# Editing a minibinder against a bacterial PIN domain-containing protein

The target is a bacterial PIN domain-containing protein.

Target sequence: MRVVLADTSYFVAILHPRDGLHERALKVSEQMGQFKMVTTEMILSELLAYFGRKGQHLRYLAVSFVATLRENPNTEIVPQTSSQFREAFRLYRDRPDKAWSLTDCASIVLMKQRGFSEALTHDHHFVQAGFIALLVADAPPSE

Starting binder sequence: MTIEEKRKEVKKRIIKVYEKAFKNLGIPLGYLKEEIEKMDFESKEEFEKVFDVFEEAAKEVLKQ

The two are predicted to dock like this:
């Protein structure tokens, strides 16, 4: 079973039908079939911030989505730890030549530590880090 | 169409969008369906914020 990291851009694309990536996110998810999804609390914090600015209904919709992910046996939510923050912060500090957010750095560190090669994302920063970004139009399909 | 009928139609379209999206993730709608059904659009601005997110998908569903 494939194991992939899912970042904020994927979740926004899934949950926001007017997002420019909505149809691509649906198509890629369908083509992958069965997979295990890994995400992080830092990524979910970004998702909650995105929808939280859109009023109470969309805020609670995002809260309900996170609750649903917590109960999904094919989804792992990696808890935020001080060690993970320090590792992400070090990468963020040491690569001022990259436009990688702290969240990107945390995801990159996690993917390297876990040996993941694929992410459900449109963020080219994952490609720059040597991973396959499954929502990028010119990224090769897995396999 | 009454306000209540419009509210029900918007909720129905939102649920259909998520049913399609979640099918391949293996995630039941559970809490999301409950939250969508609870939505009470007390103001025109709240209604428009939710509708703006889903309008294109709702139009596509109506054409089918």
């Amino acid at each position: 079973m494939r194991v992939v990291l899912a970042d904020t851009s994927y979740f926004v694309a899934i949950l926001h039908p007017r997002d420019g990536l909505h149809e691509r996110a649906l198509k890629v998810s369908e083509q992958m079939g069965q997979f295990k999804m890994v995400t992080t609390e830092m990524i979910l914090s970004e998702l909650l911030a995105y929808f939280g600015r859109k009023g109470q209904h969309l805020r609670y919709l995002a809260v309900s989505f996170v609750a649903t992910l917590r109960e999904n046996p094919n989804t792992e939510i990696v808890p935020q730890t001080s060690s993970q923050f320090r590792e992400a912060f070090r990468l963020y500090r040491d690569r001022p030549d990259k436009a990688w957010s702290l969240t990107d750095c945390a995801s990159i560190v996690l993917m390297k530590q876990r040996g993941f090669s694929e992410a459900l994302t449109h963020d080219h920063h994952f490609v720059q880090a040597g991973f396959i970004a499954l929502l990028v139009a010119d990224a090769p399909p897995s396999e | 169409m009454t306000i209540e009928e419009k509210r029900k139609e918007v909720k129905k379209r939102i649920i259909k969008v998520y049913e399609k999206a979640f099918k391949n993730l293996g995630i039941p709608l559970g809490y999301l369906k409950e939250e969508i059904e609870k939505m009470d659009f007390e103001s025109k601005e709240e209604f428009e914020k939710v509708f703006d997110v889903f309008e294109e998908a709702a139009k596509e569903v109506l054409k089918q």

Every structure and binding outcome here is a computed prediction, and none is measured in an assay.

## Step 1: Pro28Glu + Met39Pro

Does Pro28Glu + Met39Pro make the binder–target association less stable?

Prediction: Yes, less stable, so the starting design remains the template, the best design so far.

Both edits fall in binder loops. Pro28 only grazes the target's Thr68, while Met39 rests against the target's His57 and Leu61. The variant cannot be placed reliably on the target. Moving a rigid proline from one loop to another may reshape both, but neither edit can be singled out.

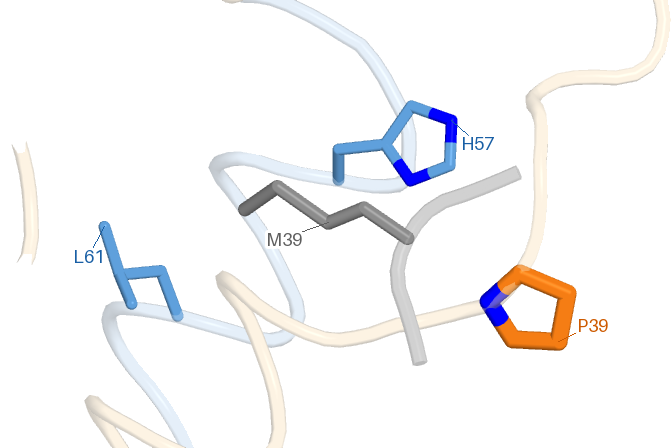
Met39Pro is overlaid on the earlier pose, with the old side chain gray, the new one orange and the target's His57 and Leu61 blue. Throughout, dashed lines are the polar contacts of just the one model drawn; the description keeps to bonds found in a majority of the models.

## Step 2: Asn24Lys

Is the effect of Asn24Lys on affinity positive, negative, or null?

Prediction: Positive, and the variant becomes the template.

In the binder's first helix, Asn24 lies against the target's Ser29 and Glu30. Lysine keeps Glu30 and trades Ser29 for Leu26, and neighboring contacts shift as well. Its long hydrocarbon stem plausibly suits the leucine and its positive charge the glutamate, although no salt bridge appears.

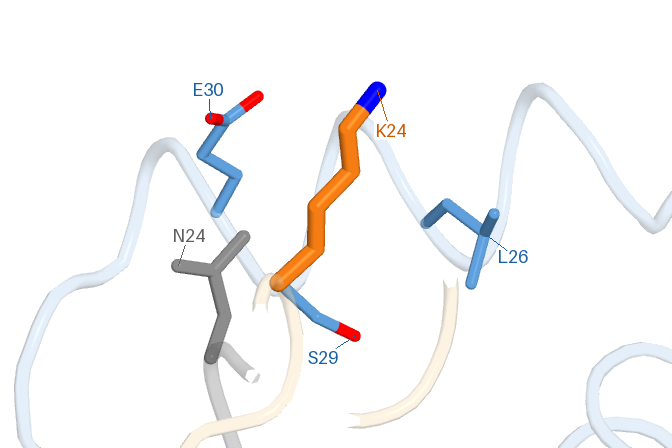
Asn24Lys is shown with the target's Leu26, Ser29 and Glu30.

## Step 3: Ala21Val

Is Ala21Val an upgrade over the template for binding?

Prediction: No, it's a sideways move, and the template stays.

Ala21, in the first helix, touches the target's Leu26. The larger valine also reaches the target's Ile14, but the binder's Leu25 loses the target's Ser29. The gain and the loss may cancel.

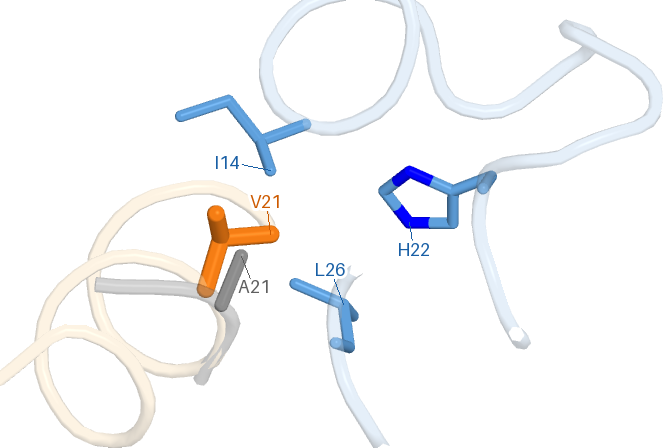
Ala21Val is shown with the target's Ile14, His22 and Leu26.

## Step 4: Glu55Asp

Does Glu55Asp loosen the association?

Prediction: No, stability is about the same, and the edit is not kept.

Glu55, in the third helix, leans on the target's Arg18 and forms a salt bridge with it. Aspartate, one carbon shorter, hardly reaches the arginine. This bridge seems to add little, or the retained negative charge may be enough.

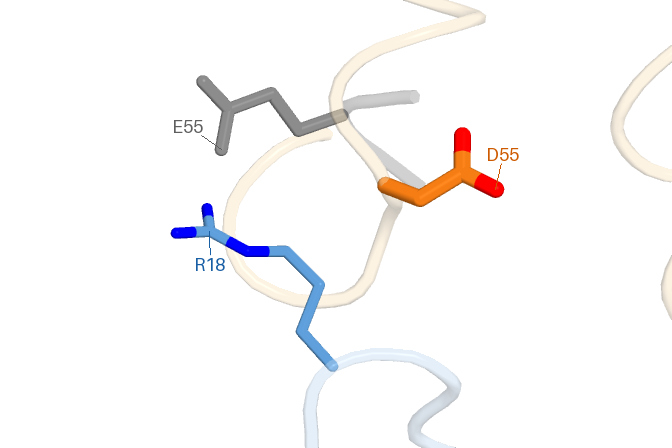
Glu55Asp is shown with the target's Arg18.

## Step 5: Ala21Val + Val50Leu

Does Ala21Val + Val50Leu raise affinity, lower it, or leave it alone?

Prediction: It lowers affinity sharply, and the template stays.

The binder's Ala21 meets the target's Leu26, and Val50, in the third helix, meets the target's His57. After the edits, no dependable binding arrangement emerges. Ala21Val alone is neutral on this template, so suspicion falls on Val50Leu or the combination. Leucine may be too long for the space beside His57.

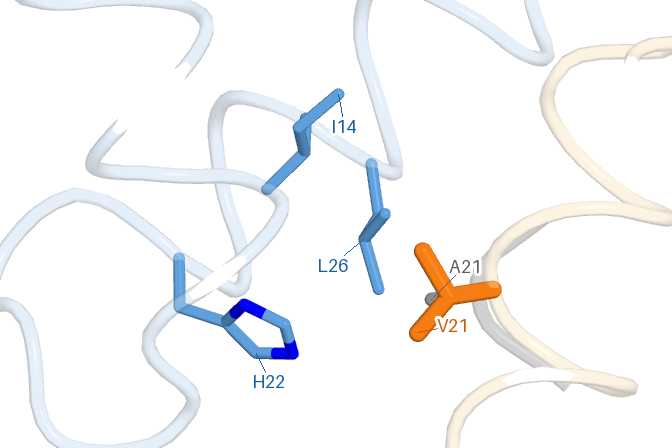
Ala21Val is shown beside the target's Ile14, His22 and Leu26.

## Step 6: Lys24Tyr + Tyr31Phe + Glu42Val

Is Lys24Tyr + Tyr31Phe + Glu42Val an upgrade for binding?

Prediction: No, it's a downgrade, and the edits are dropped.

Tyr24 keeps lysine's contacts and adds the target's Ser29, but gives up the positive charge. In the second helix, Phe31 still lies along the target's Ser64, Ala67 and Glu71, yet lacks the hydroxyl that hydrogen-bonds to Glu71. Loop position 42 makes no lasting contact either way. The lost charge and the lost bond are both plausible causes.

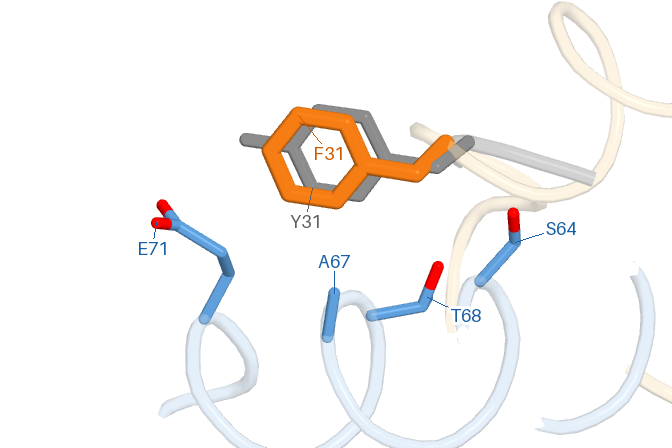
Tyr31Phe is shown with the target's Ser64, Ala67, Thr68 and Glu71.

## Step 7: Lys24Leu

Does Lys24Leu make the association less stable?

Prediction: Yes, stability falls, so Lys24 stays.

Leucine touches the same target residues as lysine, Leu26 and Glu30. However, the binder's Ala21 and Leu25 lose contacts, and its Tyr31 loses a backbone hydrogen bond to the target's Thr68. Hydrophobic bulk alone seems insufficient here, which supports a role for lysine's charge or flexibility.

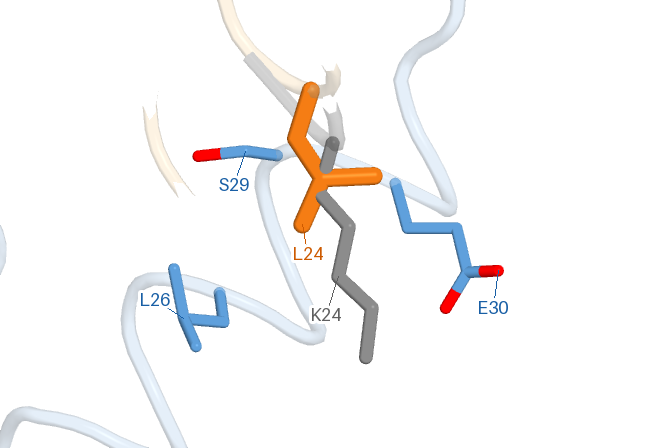
Lys24Leu is shown with the target's Leu26, Ser29 and Glu30.

## Step 8: Lys24Gln + Ile27Glu + Phe54Leu

Is the effect of Lys24Gln + Ile27Glu + Phe54Leu on affinity positive, negative, or null?

Prediction: Strongly negative, and the template is unchanged.

Lys24 loses its charge beside the target's Glu30. Ile27, a loop residue against the target's Asn72, turns acidic. Phe54, in the third helix, loses the ring that rests on the target's Pro17. The resulting complex is too uncertain for its contacts to be read, and any of these edits could contribute.

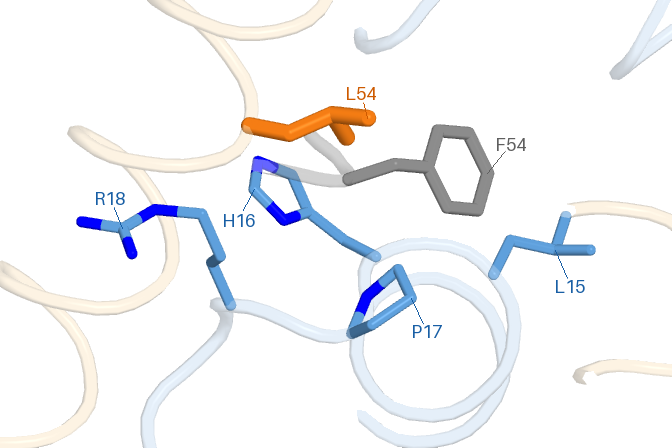
Phe54Leu is overlaid on the earlier pose, near the target's Leu15, His16, Pro17 and Arg18.

## Step 9: Leu25Ile + Asp40Asn

Does Leu25Ile + Asp40Asn improve on the template for binding?

Prediction: Yes, it's an upgrade, and both edits carry forward.

Ile25, in the first helix, meets the target's Ile14 and Ser29 just as leucine does. Loop residue 40 sheds its negative charge but still only brushes the target's His57. The binder's Tyr31 gains packing against the target's Thr68. These small changes do not clearly explain the result or credit either edit.

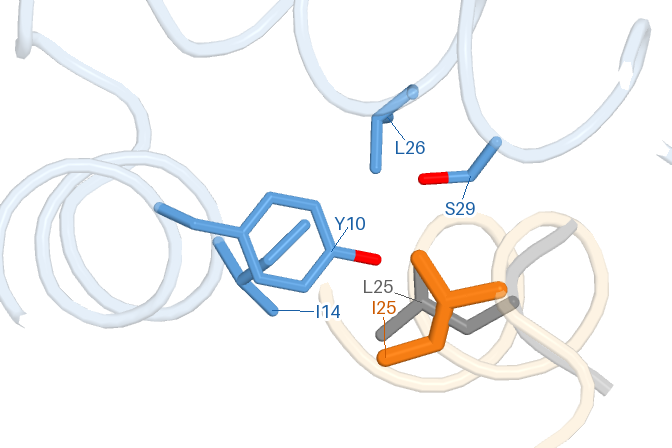
Leu25Ile is shown with the target's Tyr10, Ile14, Leu26 and Ser29.

## Step 10: Phe22Gly

Does Phe22Gly destabilize the complex?

Prediction: Yes, the complex becomes less stable, and Phe22 stays.

From the first helix, Phe22 covers a hydrophobic patch formed by the target's Ile14, Leu15 and Phe65. Glycine leaves the patch without that ring and may also weaken the helix. The binder's Leu29 now reaches Phe65, and its Lys20 and Lys24 form salt bridges with the target's Glu23 and Glu30, but these apparently cannot compensate.

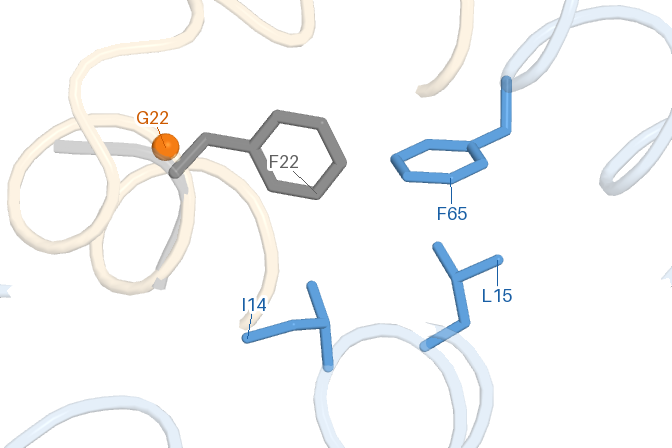
Phe22Gly is shown with the target's Ile14, Leu15 and Phe65.

## Step 11: Tyr18Asp

Which way does Tyr18Asp move affinity, if at all?

Prediction: Steeply downward, and the edit is discarded.

Tyr18, also in the first helix, nestles against the target's Leu15 and Leu61 and hydrogen-bonds to the backbone of Leu15. With aspartate, the binder has no trustworthy placement. A short, charged side chain probably cannot reach that backbone and is costly to bury among leucines.

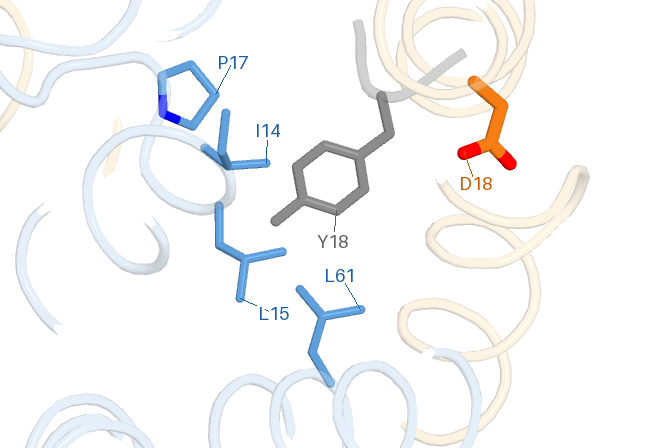
Tyr18Asp is overlaid on the earlier pose, with the target's Ile14, Leu15, Pro17 and Leu61.

## Step 12: Arg7Lys + Asp52Tyr + Val53Ile

Is Arg7Lys + Asp52Tyr + Val53Ile an upgrade over the template for binding?

Prediction: Yes, it's an upgrade, and this becomes the new template.

In the third helix, Asp52 makes a backbone hydrogen bond to the target's Arg18. Tyrosine keeps it and adds packing and further hydrogen bonding, as suits an aromatic ring beside arginine's flat, charged tip. Ile53 retains valine's contacts with the target's His16 and Leu58, and position 7 has no persistent target contact. Tyr52 is the most visible explanation, but it is not tested alone.

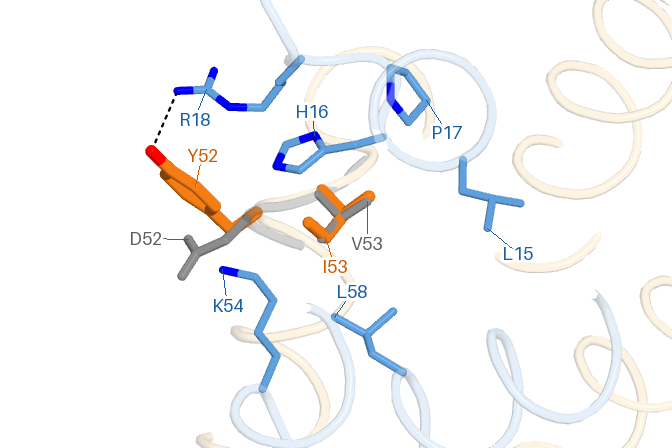
Val53Ile and Asp52Tyr are shown with the target's His16, Pro17, Arg18 and Leu58.

## Step 13: Ala21Val

On this template, does Ala21Val make the association less stable?

Prediction: No, stability is about the same, and Ala21 stays.

Valine again adds the target's Ile14 to alanine's contact with Leu26. The binder's Glu35 gains the target's Leu61, while its Val17 loses the target's Pro17. Contacts seem to be redistributed without net benefit.

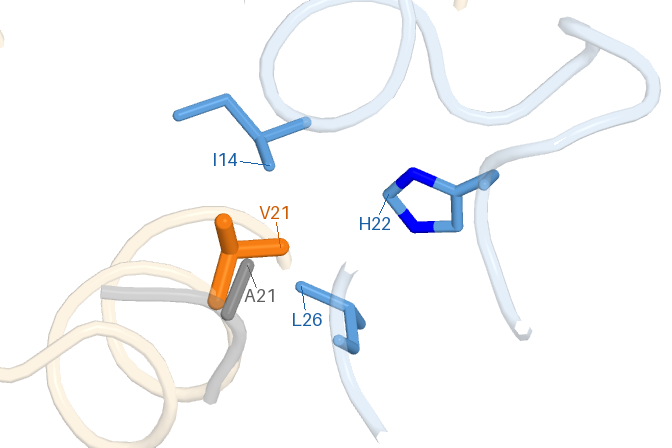
Ala21Val is shown near the target's Ile14, His22 and Leu26.

## Step 14: Phe54Asn

Is the effect of Phe54Asn on affinity positive, negative, or null?

Prediction: Negative, so Phe54 is retained.

The binder's Phe54 spans the target's Pro17 and Leu61. Small, polar asparagine holds on to neither, and the neighboring Glu55 loses its packing and salt bridge with the target's Arg18. The ring probably both covers nonpolar surface and positions this part of the third helix.

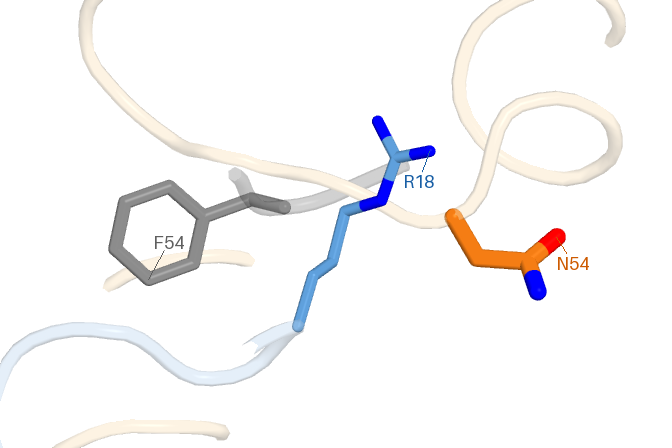
Phe54Asn is shown near the target's Arg18, with the old binder overlaid on the new pose.

## Step 15: Tyr18Leu

Is Tyr18Leu an upgrade for binding?

Prediction: No, it's a downgrade, and Tyr18 stays.

Leucine only skims the target's Ile14 and Leu15, losing tyrosine's close packing and its hydrogen bond to the Leu15 backbone. The predicted penalty is milder than for aspartate on the previous template. This suggests that nonpolar character helps, but that the site also needs tyrosine's reach or hydroxyl.

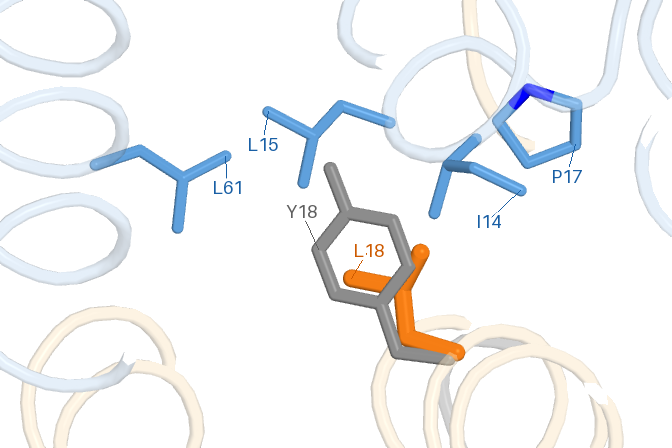
Tyr18Leu is shown with the target's Ile14, Leu15, Pro17 and Leu61.

## Step 16: Glu46Ile + Glu55Trp

Does Glu46Ile + Glu55Trp weaken the association?

Prediction: Yes, it weakens, and neither edit is kept.

Both sit in the third helix. Glu46 hydrogen-bonds to the target's Gln56 and His57, whereas isoleucine merely rests against His57. Trp55 lies on the target's Arg18 but cannot form a salt bridge. Because losing that bridge costs little in step 4, position 46 is the likelier cause, though tryptophan's bulk and lack of charge could also matter.

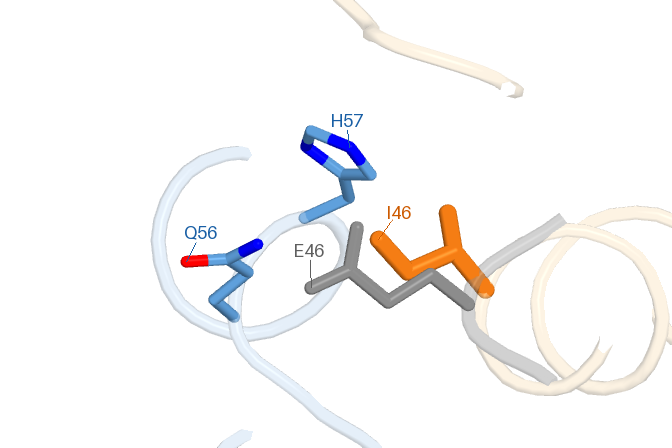
Glu46Ile is shown with the target's Gln56 and His57.

## Step 17: Val10Leu

Does Val10Leu raise affinity, lower it, or leave it alone?

Prediction: It raises affinity, and Leu10 joins the template.

Neither side chain at this first-helix position has steady contact with the target. Elsewhere, the binder's Glu35 and Met39 gain the target's Leu61 while its Leu32 loses it, and Glu35 loses a hydrogen bond to the target's Ser64. The contacts offer no direct explanation. Leucine favors helices more than valine does and may steady the binder's fold.

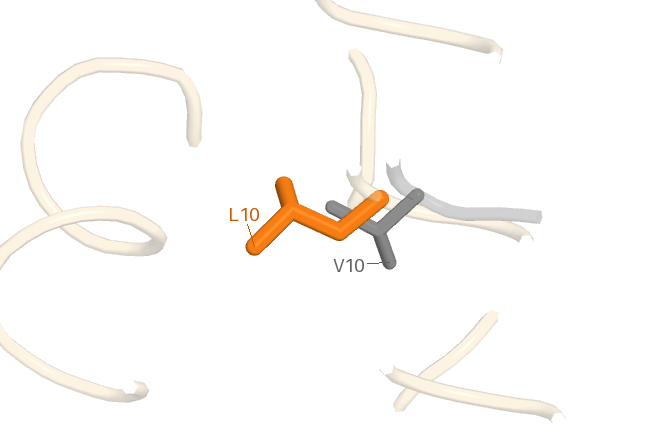
Val10Leu is shown with no target residue close enough to draw.

## Step 18: Ala21Val

With Leu10 in place, is Ala21Val an upgrade for binding?

Prediction: No, it's a sideways move, and the template stays.

Valine touches the target's Ile14 as well as Leu26, while the binder's Val17 again slips off the target's Pro17. Across templates, the extra bulk seems to fit only at a neighbor's expense.

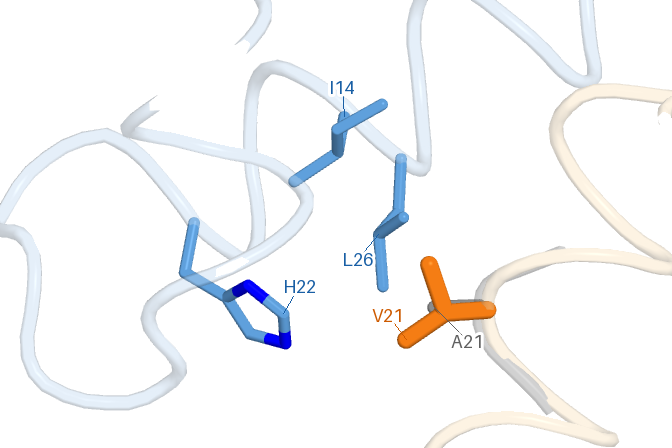
Ala21Val is shown alongside the target's Ile14, His22 and Leu26.

## Step 19: Met39Tyr

Does Met39Tyr make the association less stable?

Prediction: Yes, it becomes less stable, and Met39 stays.

From its loop, Met39 reaches the target's His57 and Leu61. Tyrosine keeps His57 and hydrogen-bonds to its backbone, but gives up Leu61. The binder's Glu35 and Phe54 also lose Leu61, although its Leu32 regains it. Flexible methionine probably fits this crowded spot better than a rigid ring.

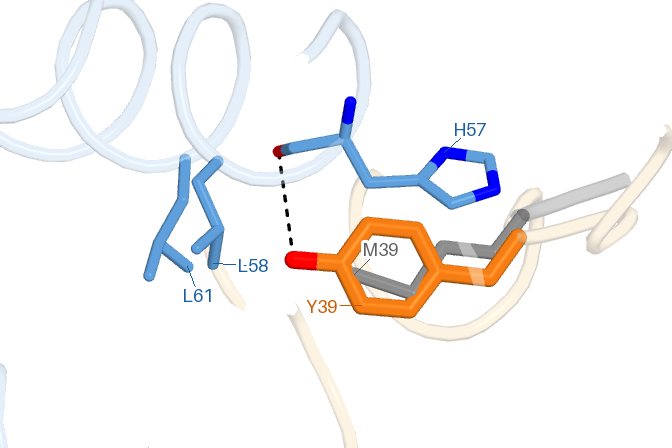
Met39Tyr is shown with the target's His57, Leu58 and Leu61.

## The resulting design

The best design is the template from step 17, carrying Arg7Lys + Val10Leu + Asn24Lys + Leu25Ile + Asp40Asn + Asp52Tyr + Val53Ile. It is predicted to bind far better than the starting design, and its interface is modelled with confidence.

Final binder sequence: MTIEEKKKELKKRIIKVYEKAFKKIGIPLGYLKEEIEKMNFESKEEFEKVFYIFEEAAKEVLKQ

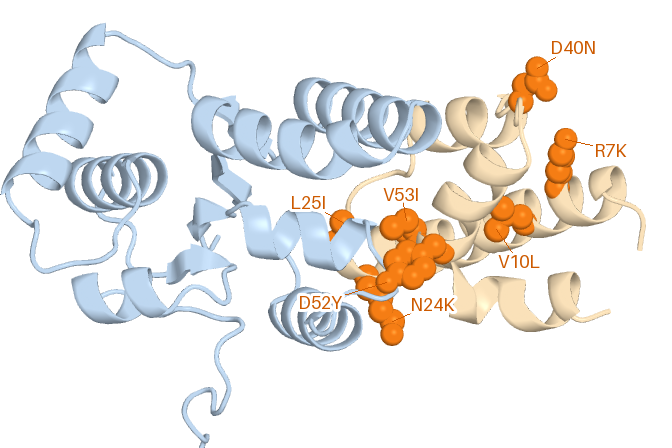
The final complex shows the target in pale blue and the binder in pale orange, with side chains that differ from the start as orange spheres.

## What this target wants from a binder

The predictions favor aromatic side chains on the target's nonpolar surface: Tyr18 against Leu15 and bonded to its backbone, Phe22 against Leu15 and Phe65, and Phe54 across Pro17 and Leu61. Flexible Met39 suits the target's His57 and Leu61, and long, positive Lys24 suits its Leu26 and Glu30. Away from the interface, leucine is preferred to valine at binder position 10.

With less certainty, because the evidence comes from combined edits, they favor Tyr52 beside the target's Arg18, branched Ile25 and Ile53, neutral Asn40 and compact Val50. The same caution applies to keeping the hydrogen bonds from the binder's Tyr31 to the target's Glu71, and from its Glu46 to the target's Gln56 and His57.

Binder position 21 accepts alanine or valine, and position 55 accepts either acidic residue. The predictions argue against shrinking the aromatic anchors, above all putting aspartate at 18, and against leucine at 24 or a ring at 39. An added contact is a poor guide when neighboring residues lose theirs.